# Side-chain swaps in an antibody Fv against Asanoa immunity protein 8

The target was immunity protein 8 of a polymorphic toxin system from Asanoa, or possibly one domain of it.

Target sequence: MMTLIAADGARTEDPDPATIATALRALTIENWFVILEENDDTFMQVAVKPDWFALERRAGGDETHVGAEVATIDEIIEAFQAYARQDPDWISRFTWARVRL

Starting Fv, numbered sequentially along each chain: VH: QVQLVQSGAEVKKPGASVKVSCKASGYTFTSYLIHWVRQAPGQGLEWVGWISPNTGITFYAQKFRGRVTMTRDTSISTAYMELSRLRSDDTAVYYCARDGEDRYISALDYWGRGTLVTVSS VL: QAVLTQPPSVSGAPGQRVTISCTGSSSNKALRLVFHWYQQLPGTAPKLLIYGKDNRPSGVPDRFSGSKSGTSASLAITGLQAEDEADYYCQSQQYLSPNVVFGGGTQLTVL

The two are predicted to dock like this:
């Protein structure tokens, strides 16, 4: 079971692809994140930056927490939809770096 | 060597505006956000907002929305903060600071020396 | 409306260890709090001391360290020296939030 969470407080359990796309297209500086989580330590998230998107993933702890700089929301939507269907092919599409939490 | 050089002290009357400058050197100006932080005498640090020099996009703390304007001139690597309708409680040192190397966590790694703005009648 | 609570003051003798706490209120379990620490010597601008959990910028002595647990962070100073007498501020922003919040500051006195 996965939960989609947005900065505006919206929460959707087991979101369908259209729900995921709608939430991600609503991102702005004022509505700055979307999270798709299995639990508190296993999730994918995105945050809005002035001219890029901070795509991040975590699988169990700080040592697994990495980020990628992504230019377009369409790439983010594709990644979130693949994550929701448990398709790992999206992982290799990005350049990941450790986030120094 | 990263440096942020700020304009000199200002004395203003209530109701006036002030514009403080922050000239950056030693790094690629357009690659890092510039934050503005103020400190009233004997008080703590208060965040005012940030500007992206690359895009001109700004984000202001709620308290300052409607009174603050942040701008930049990329040709001279300089950021500006203008505060209007000044009140005596706007008296403070105004700092510019650079957002740091880790683009995910927003630490302020280099600071200007501050610009004292005094608002008195 | 994030609030960061720091003790107003702490003190220690030379050579001792002191800690400064920073406690954030958090109702959003989906985001990680990120904490940074700044030192402000009298009459000077703040200086980044610790960023994230325990990362030190170049030039910061290893007697300064940070830790984090949940919505709280702590700055530890070991081998306390007279020049450590300063104000210390924590900063947090809910992870990747555009808003920045500072704690109220802690005045460290070296006795």
């Amino acid at each position: 079971m996965m939960t989609l969470i947005a900065a505006d407080g919206a929460r959707t359990e087991d979101p369908d692809p259209a729900t995921i796309a709608t939430a991600l297209r609503a991102l702005t500086i004022e509505n700055w994140f979307v999270i798709l989580e299995e639990n508190d330590d296993t999730f994918m998230q995105v945050a809005v930056k002035p001219d890029w998107f901070a795509l991040e993933r975590r699988a169990g702890g700080d040592e697994t927490h990495v980020g990628a700089e992504v230019a377009t929301i369409d790439e983010i939507i594709e990644a979130f939809q693949a994550y929701a269907r448990q398709d790992p092919d999206w992982i290799s599409r990005f350049t990941w770096a450790r986030v120094r939490l | 060597q990263v440096q942020l050089v700020q304009s000199g002290a200002e004395v203003k009357k209530p109701g006036a505006s002030v514009k403080v400058s922050c000239k950056a050197s030693g790094y690629t100006f357009t690659s890092y956000l510039i934050h503005w932080v103020r400190q009233a005498p004997g008080q703590g640090l208060e965040w005012v907002g940030w500007i992206s020099p690359n895009t001109g996009i700004t984000f202001y703390a709620q308290k300052f929305r409607g009174r603050v304007t942040m701008t930049r001139d990329t040709s001279i690597s300089t950021a500006y903060m203008e505060l209007s309708r000044l009140r005596s409680d706007d008296t403070a040192v105004y700092y510019c600071a650079r957002d740091g190397e880790d683009r995910y966590i927003s630490a302020l790694d280099y600071w200007g020396r501050g610009t004292l703005v005094t608002v008195s009648s | 409306q994030a609030v960061l609570t720091q003790p107003p003051s702490v003190s220690g003798a030379p050579g001792q260890r002191v800690t400064i706490s920073c406690t954030g209120s958090s109702s959003n379990k989906a985001l990680r709090l990120v904490f940074h620490w700044y030192q402000q010597l009298p009459g000077t601008a703040p200086k980044l001391l610790i960023y994230g959990k325990d990362n030190r910028p170049s030039g910061v002595p290893d007697r300064f360290s940070g830790s984090k647990s949940g919505t709280s962070a702590s700055l530890a100073i070991t081998g306390l020296q007279a020049e450590d007498e300063a104000d210390y501020y924590c900063q947090s922003q809910q992870y990747l939030s555009p808003n920045v919040v500072f704690g109220g500051g802690t005045q460290l006195t070296v006795l």

Nothing was measured here: every structure and outcome was a computed prediction.

## Design 1: heavy-chain R to F at position 103, light-chain S to T at position 97

Heavy-chain R103, in CDR-H3, lay against target W52 and formed a salt bridge with target E69. Light-chain S97, in CDR-L3, touched target W32. The swaps were predicted to render the binder far less potent. Both new residues kept those neighbors, but phenylalanine could not form the salt bridge. That loss plausibly hurt, although neither swap was tested alone.

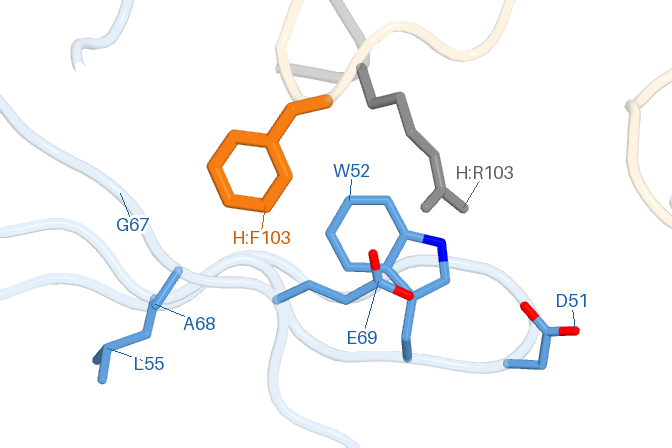
Heavy-chain R (gray) to F (orange) at position 103, with target W52 and E69 (blue). These views use one predicted model apiece and draw its polar contacts as dashes; the text counts only contacts that most of the models share.

## Design 2: light-chain P to Y at position 98

This CDR-L3 proline rested on target I29 and W32. Next to the incumbent, still the starting Fv, the variant was predicted to bind worse. Tyrosine met target K49 and P50 instead, suggesting that the compact proline fitted the original nonpolar patch better.

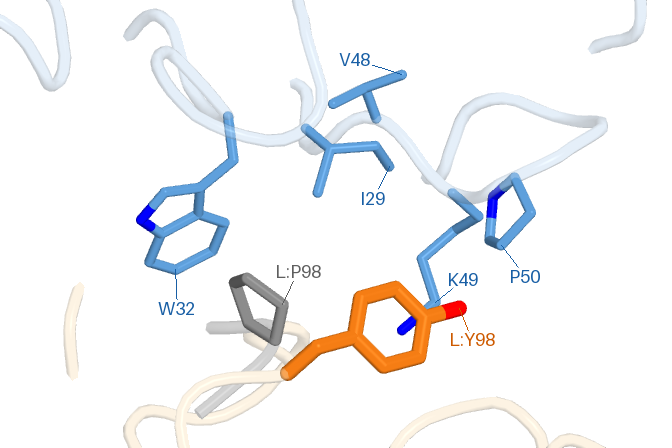
Light-chain P to Y at position 98, with target I29, W32, K49 and P50.

## Design 3: heavy-chain S to M at position 52, light-chain L to R at position 96

Heavy-chain S52, in CDR-H2, touched target P50, while light-chain L96, in CDR-L3, touched target A47 and K49. For this binder, the pair greatly hindered predicted binding. Methionine stayed on P50, and arginine turned to form a salt bridge with target E56. Added bulk at either site may have outweighed that attraction.

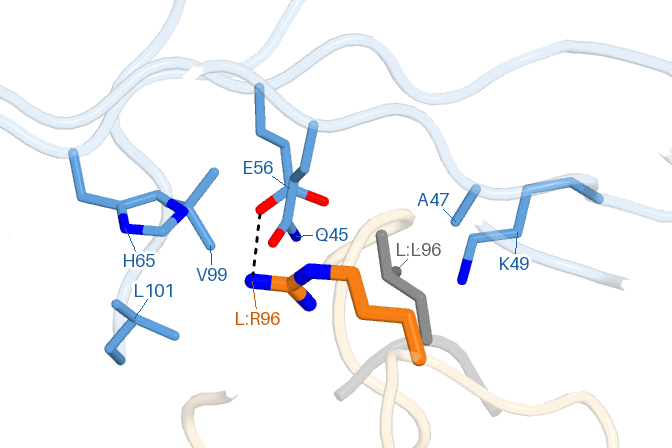
Light-chain L to R at position 96, with target A47, K49 and E56.

## Design 4: heavy-chain D to I at position 102

This CDR-H3 aspartate hydrogen-bonded to the backbone of target R100. The swap rendered the modelled binder less potent. Isoleucine, whose side chain cannot hydrogen-bond, found no lasting partner, and heavy-chain R103 left target W52. A polar residue probably suited this part of the loop better.

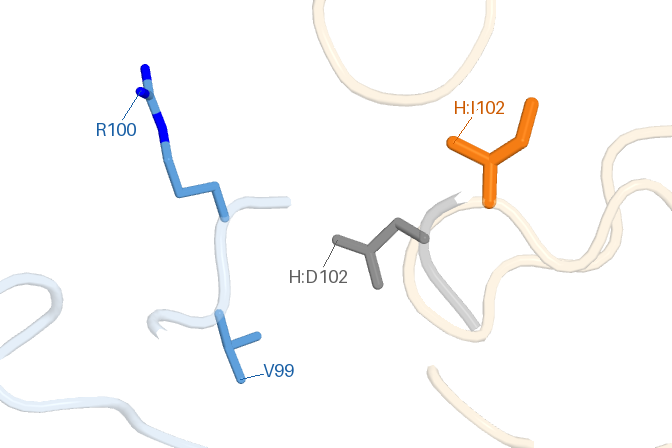
Heavy-chain D to I at position 102, with target V99 and R100.

## Design 5: light-chain L to N at position 96

The leucine lay against target A47 and K49. The variant was predicted to bind about as well as the incumbent, which was retained. Asparagine only grazed target W32, so the leucine's packing appeared dispensable.

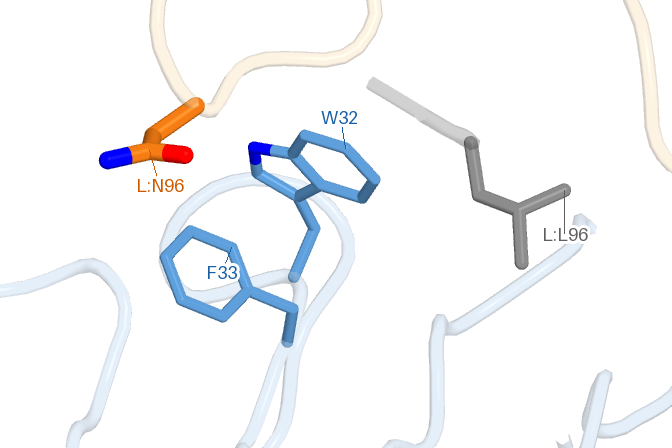
Light-chain L to N at position 96, with target W32 and F33 and the old binder overlaid on the new pose.

## Design 6: heavy-chain D to Y at position 102, light-chain S to F at position 97

The aspartate bonded to the backbone of target R100, and the serine touched target W32. Together, the swaps strongly hindered computed binding. Tyrosine made no stable contact, phenylalanine remained on W32, and heavy-chain T55 lost target D51. Either ring may have been too bulky for its site.

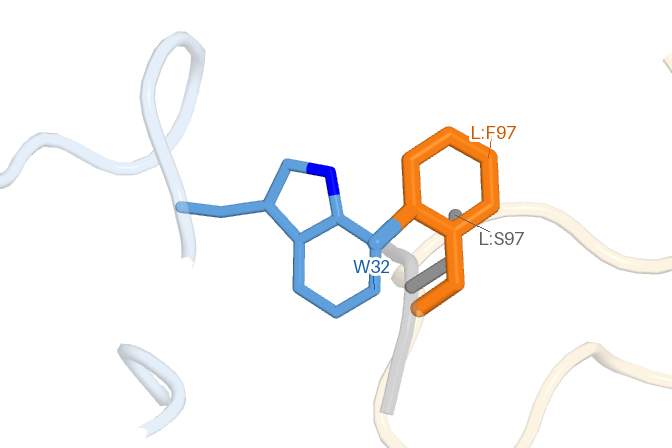
Light-chain S to F at position 97, with target W32.

## Design 7: heavy-chain S to K at position 52, light-chain Y to W at position 95

The serine touched target P50. Light-chain Y95, in CDR-L3, contacted target Q45, E56 and V99, hydrogen-bonding to E56. The swaps left the binder far less potent in the prediction. Lysine stayed on P50, while tryptophan kept the hydrogen bond and traded Q45 for target L101. Heavy-chain T55 and Y104 lost target D51 and W52, respectively, hinting that one or both larger residues displaced nearby loops.

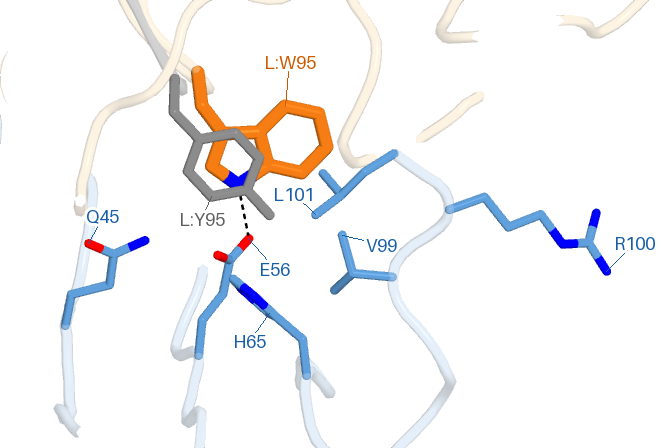
Light-chain Y to W at position 95, with target Q45, E56, V99 and L101.

## Design 8: heavy-chain D to N at position 102, light-chain A to F at position 30

The aspartate bonded to the backbone of target R100, while light-chain A30, in CDR-L1, only skimmed target I5, I35, E37 and Q45. Compared with the incumbent, this variant was predicted to bind better, and both swaps were carried forward. Asparagine preserved the hydrogen bond without the charge, and phenylalanine settled against target F33 and I35. Covering that hydrophobic strand surface was a plausible benefit, but either swap could have contributed.

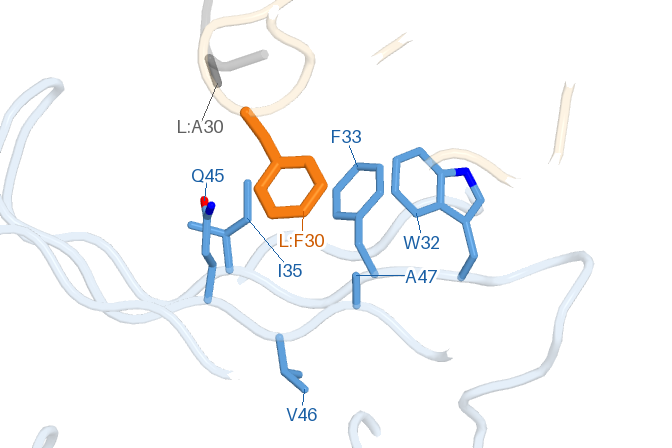
Light-chain A to F at position 30, with target F33 and I35 and the old binder overlaid on the new pose.

## Design 9: light-chain Q to V at position 94

This CDR-L3 glutamine scarcely reached target W32. For this binder, the swap was roughly neutral for predicted binding and was not kept. Valine packed against W32, and light-chain F30 gained target I5, but the extra contacts apparently added little.

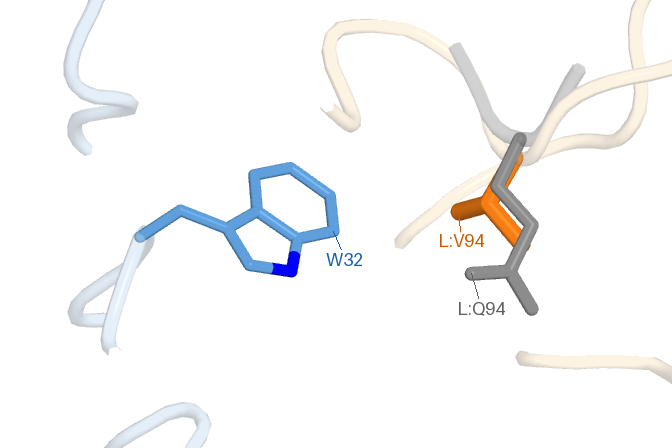
Light-chain Q to V at position 94, with target W32.

## Design 10: light-chain L to Y at position 96

In the incumbent, this leucine touched target A47 and A54 and made a backbone hydrogen bond to target K49. The swap lowered predicted potency. Tyrosine contacted target Q45, A47 and E56, hydrogen-bonding to E56, but the binder shifted. Heavy-chain contacts with target I29, E30 and E69 were lost, perhaps the price of accommodating the ring.

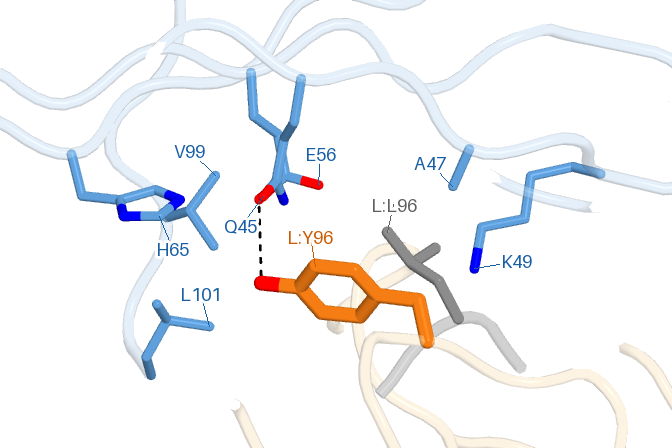
Light-chain L to Y at position 96, with target Q45, A47 and E56.

## Design 11: light-chain L to Y at position 31 and S to F at position 97

The leucine, in CDR-L1, lay against target W32 and F33, and the serine also touched W32. Beside the incumbent, the variant showed worse computed binding. Tyrosine merely brushed F33, phenylalanine stayed on W32, and light-chain P98 lost target I29. This aromatic patch may have lacked room for one or both rings.

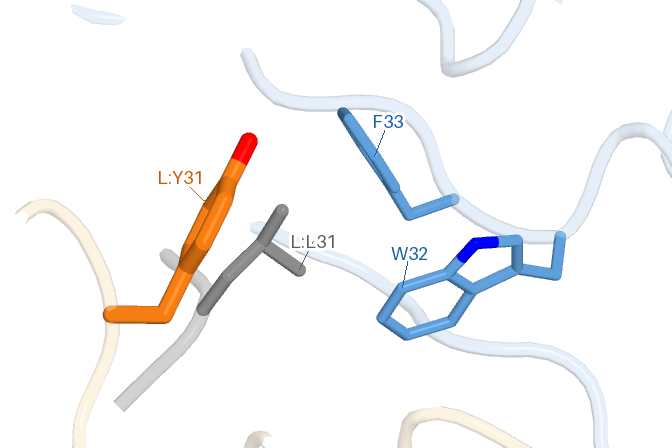
Light-chain L to Y at position 31, with target W32 and F33.

## Design 12: heavy-chain W to S at position 50

This CDR-H2 tryptophan covered target I29 and P50. The swap severely hindered predicted binding. Serine held no consistent contact, and heavy-chain I57, F59 and Y104 lost target I29, E30 and E69, respectively. The broad ring probably both buried nonpolar surface and steadied the surrounding interface.

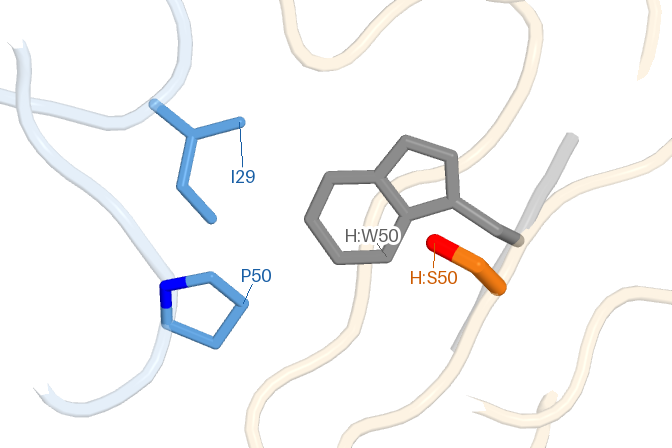
Heavy-chain W to S at position 50, with target I29 and P50.

## Design 13: heavy-chain Y to I at position 104, light-chain L to M at position 96

The CDR-H3 tyrosine touched target W52, E69 and V99, hydrogen-bonding to E69. The leucine contacted target A47, A54 and, through a backbone bond, K49. The swaps were predicted to make the binder less potent. Methionine kept those partners, whereas isoleucine only grazed target K49, making the lost tyrosine the likelier, though unproven, cause.

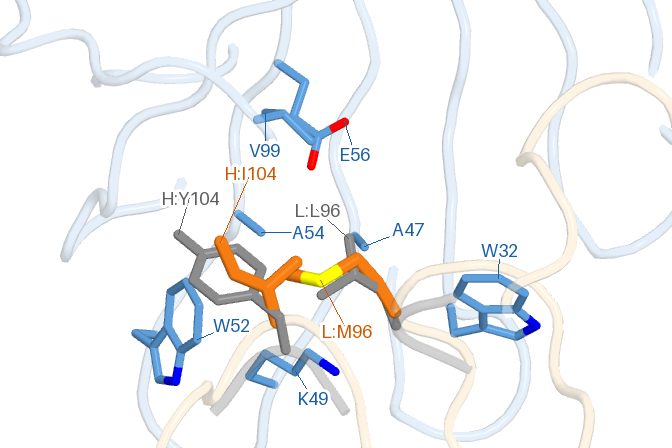
Light-chain L to M at position 96 and heavy-chain Y to I at position 104, with target A47, K49, W52 and V99.

## Design 14: heavy-chain Y to R at position 104

The same tyrosine, contacting target W52, E69 and V99, was now swapped alone. The variant was predicted to bind better than the incumbent and replaced it. Arginine kept W52 and formed a salt bridge with target E56, while heavy-chain R103 gained a backbone hydrogen bond to target K49. A long, positive side chain apparently suited this acidic strand surface, even though heavy-chain N102 lost its bond to target R100.

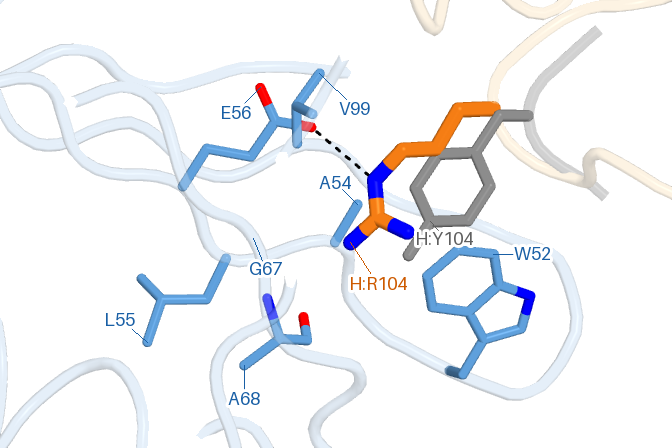
Heavy-chain Y to R at position 104, with target W52, E56 and V99.

## Design 15: heavy-chain I to L at position 57, light-chain R to P at position 32

The CDR-H2 isoleucine touched target I29 and P50, and the CDR-L1 arginine sat near the like charge of target R58. For this binder, the pair helped predicted binding, and both swaps were kept. Leucine retained the same partners, and proline lightly touched target L101. Relief of charge repulsion was a reasonable explanation, although the two effects were not separated.

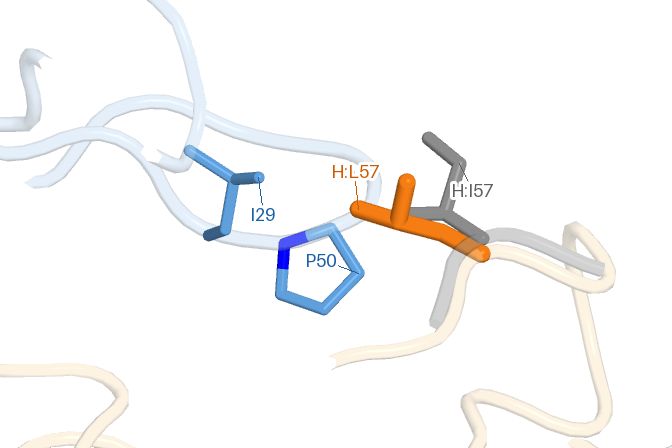
Heavy-chain I to L at position 57, with target I29 and P50.

## The resulting Fv

Design 15 was the best overall, with far better predicted binding than the start. It carried heavy-chain L57, N102 and R104, and light-chain F30 and P32.

Final sequence: VH: QVQLVQSGAEVKKPGASVKVSCKASGYTFTSYLIHWVRQAPGQGLEWVGWISPNTGLTFYAQKFRGRVTMTRDTSISTAYMELSRLRSDDTAVYYCARDGENRRISALDYWGRGTLVTVSS VL: QAVLTQPPSVSGAPGQRVTISCTGSSSNKFLPLVFHWYQQLPGTAPKLLIYGKDNRPSGVPDRFSGSKSGTSASLAITGLQAEDEADYYCQSQQYLSPNVVFGGGTQLTVL

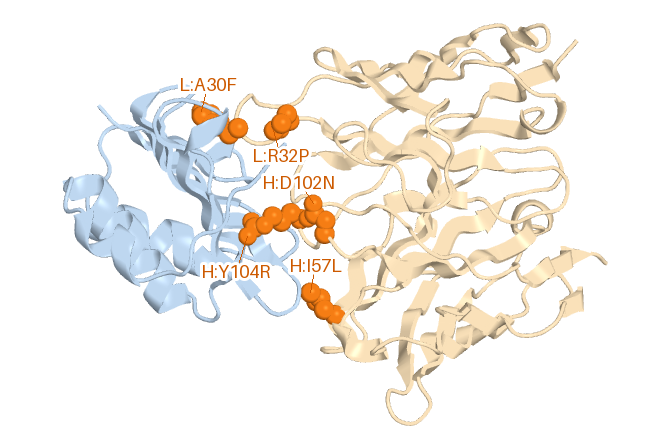
The final complex, with the target pale blue, the binder pale orange and side chains that differ from the start as orange spheres.

## What this target wanted from a binder

The predictions favored arginines at heavy-chain positions 103 and 104, lying against target W52 and pairing with target E69 and E56. They also favored a broad aromatic at heavy-chain position 50, covering target I29 and P50 alongside an aliphatic residue at heavy-chain position 57. Small polar residues fared best at heavy-chain position 102, although the hydrogen bond there was not essential.

On the light chain, the favored design placed hydrophobic F30 and L31 near target I35, a hydrogen-bonding Y95 at target E56, and compact S97 and P98 against target W32. It had no positive charge at light-chain position 32. Apart from P98, these preferences rested on paired swaps. Light-chain positions 94 and 96 tolerated valine and asparagine, respectively.

The predictions argued against shrinking heavy-chain W50, against isoleucine at heavy-chain position 102, and against tyrosine at light-chain positions 96 or 98. Less certainly, they disfavored enlarging heavy-chain S52 or light-chain S97. A new salt bridge or hydrogen bond did not by itself ensure better predicted binding, so each needed weighing against the contacts given up.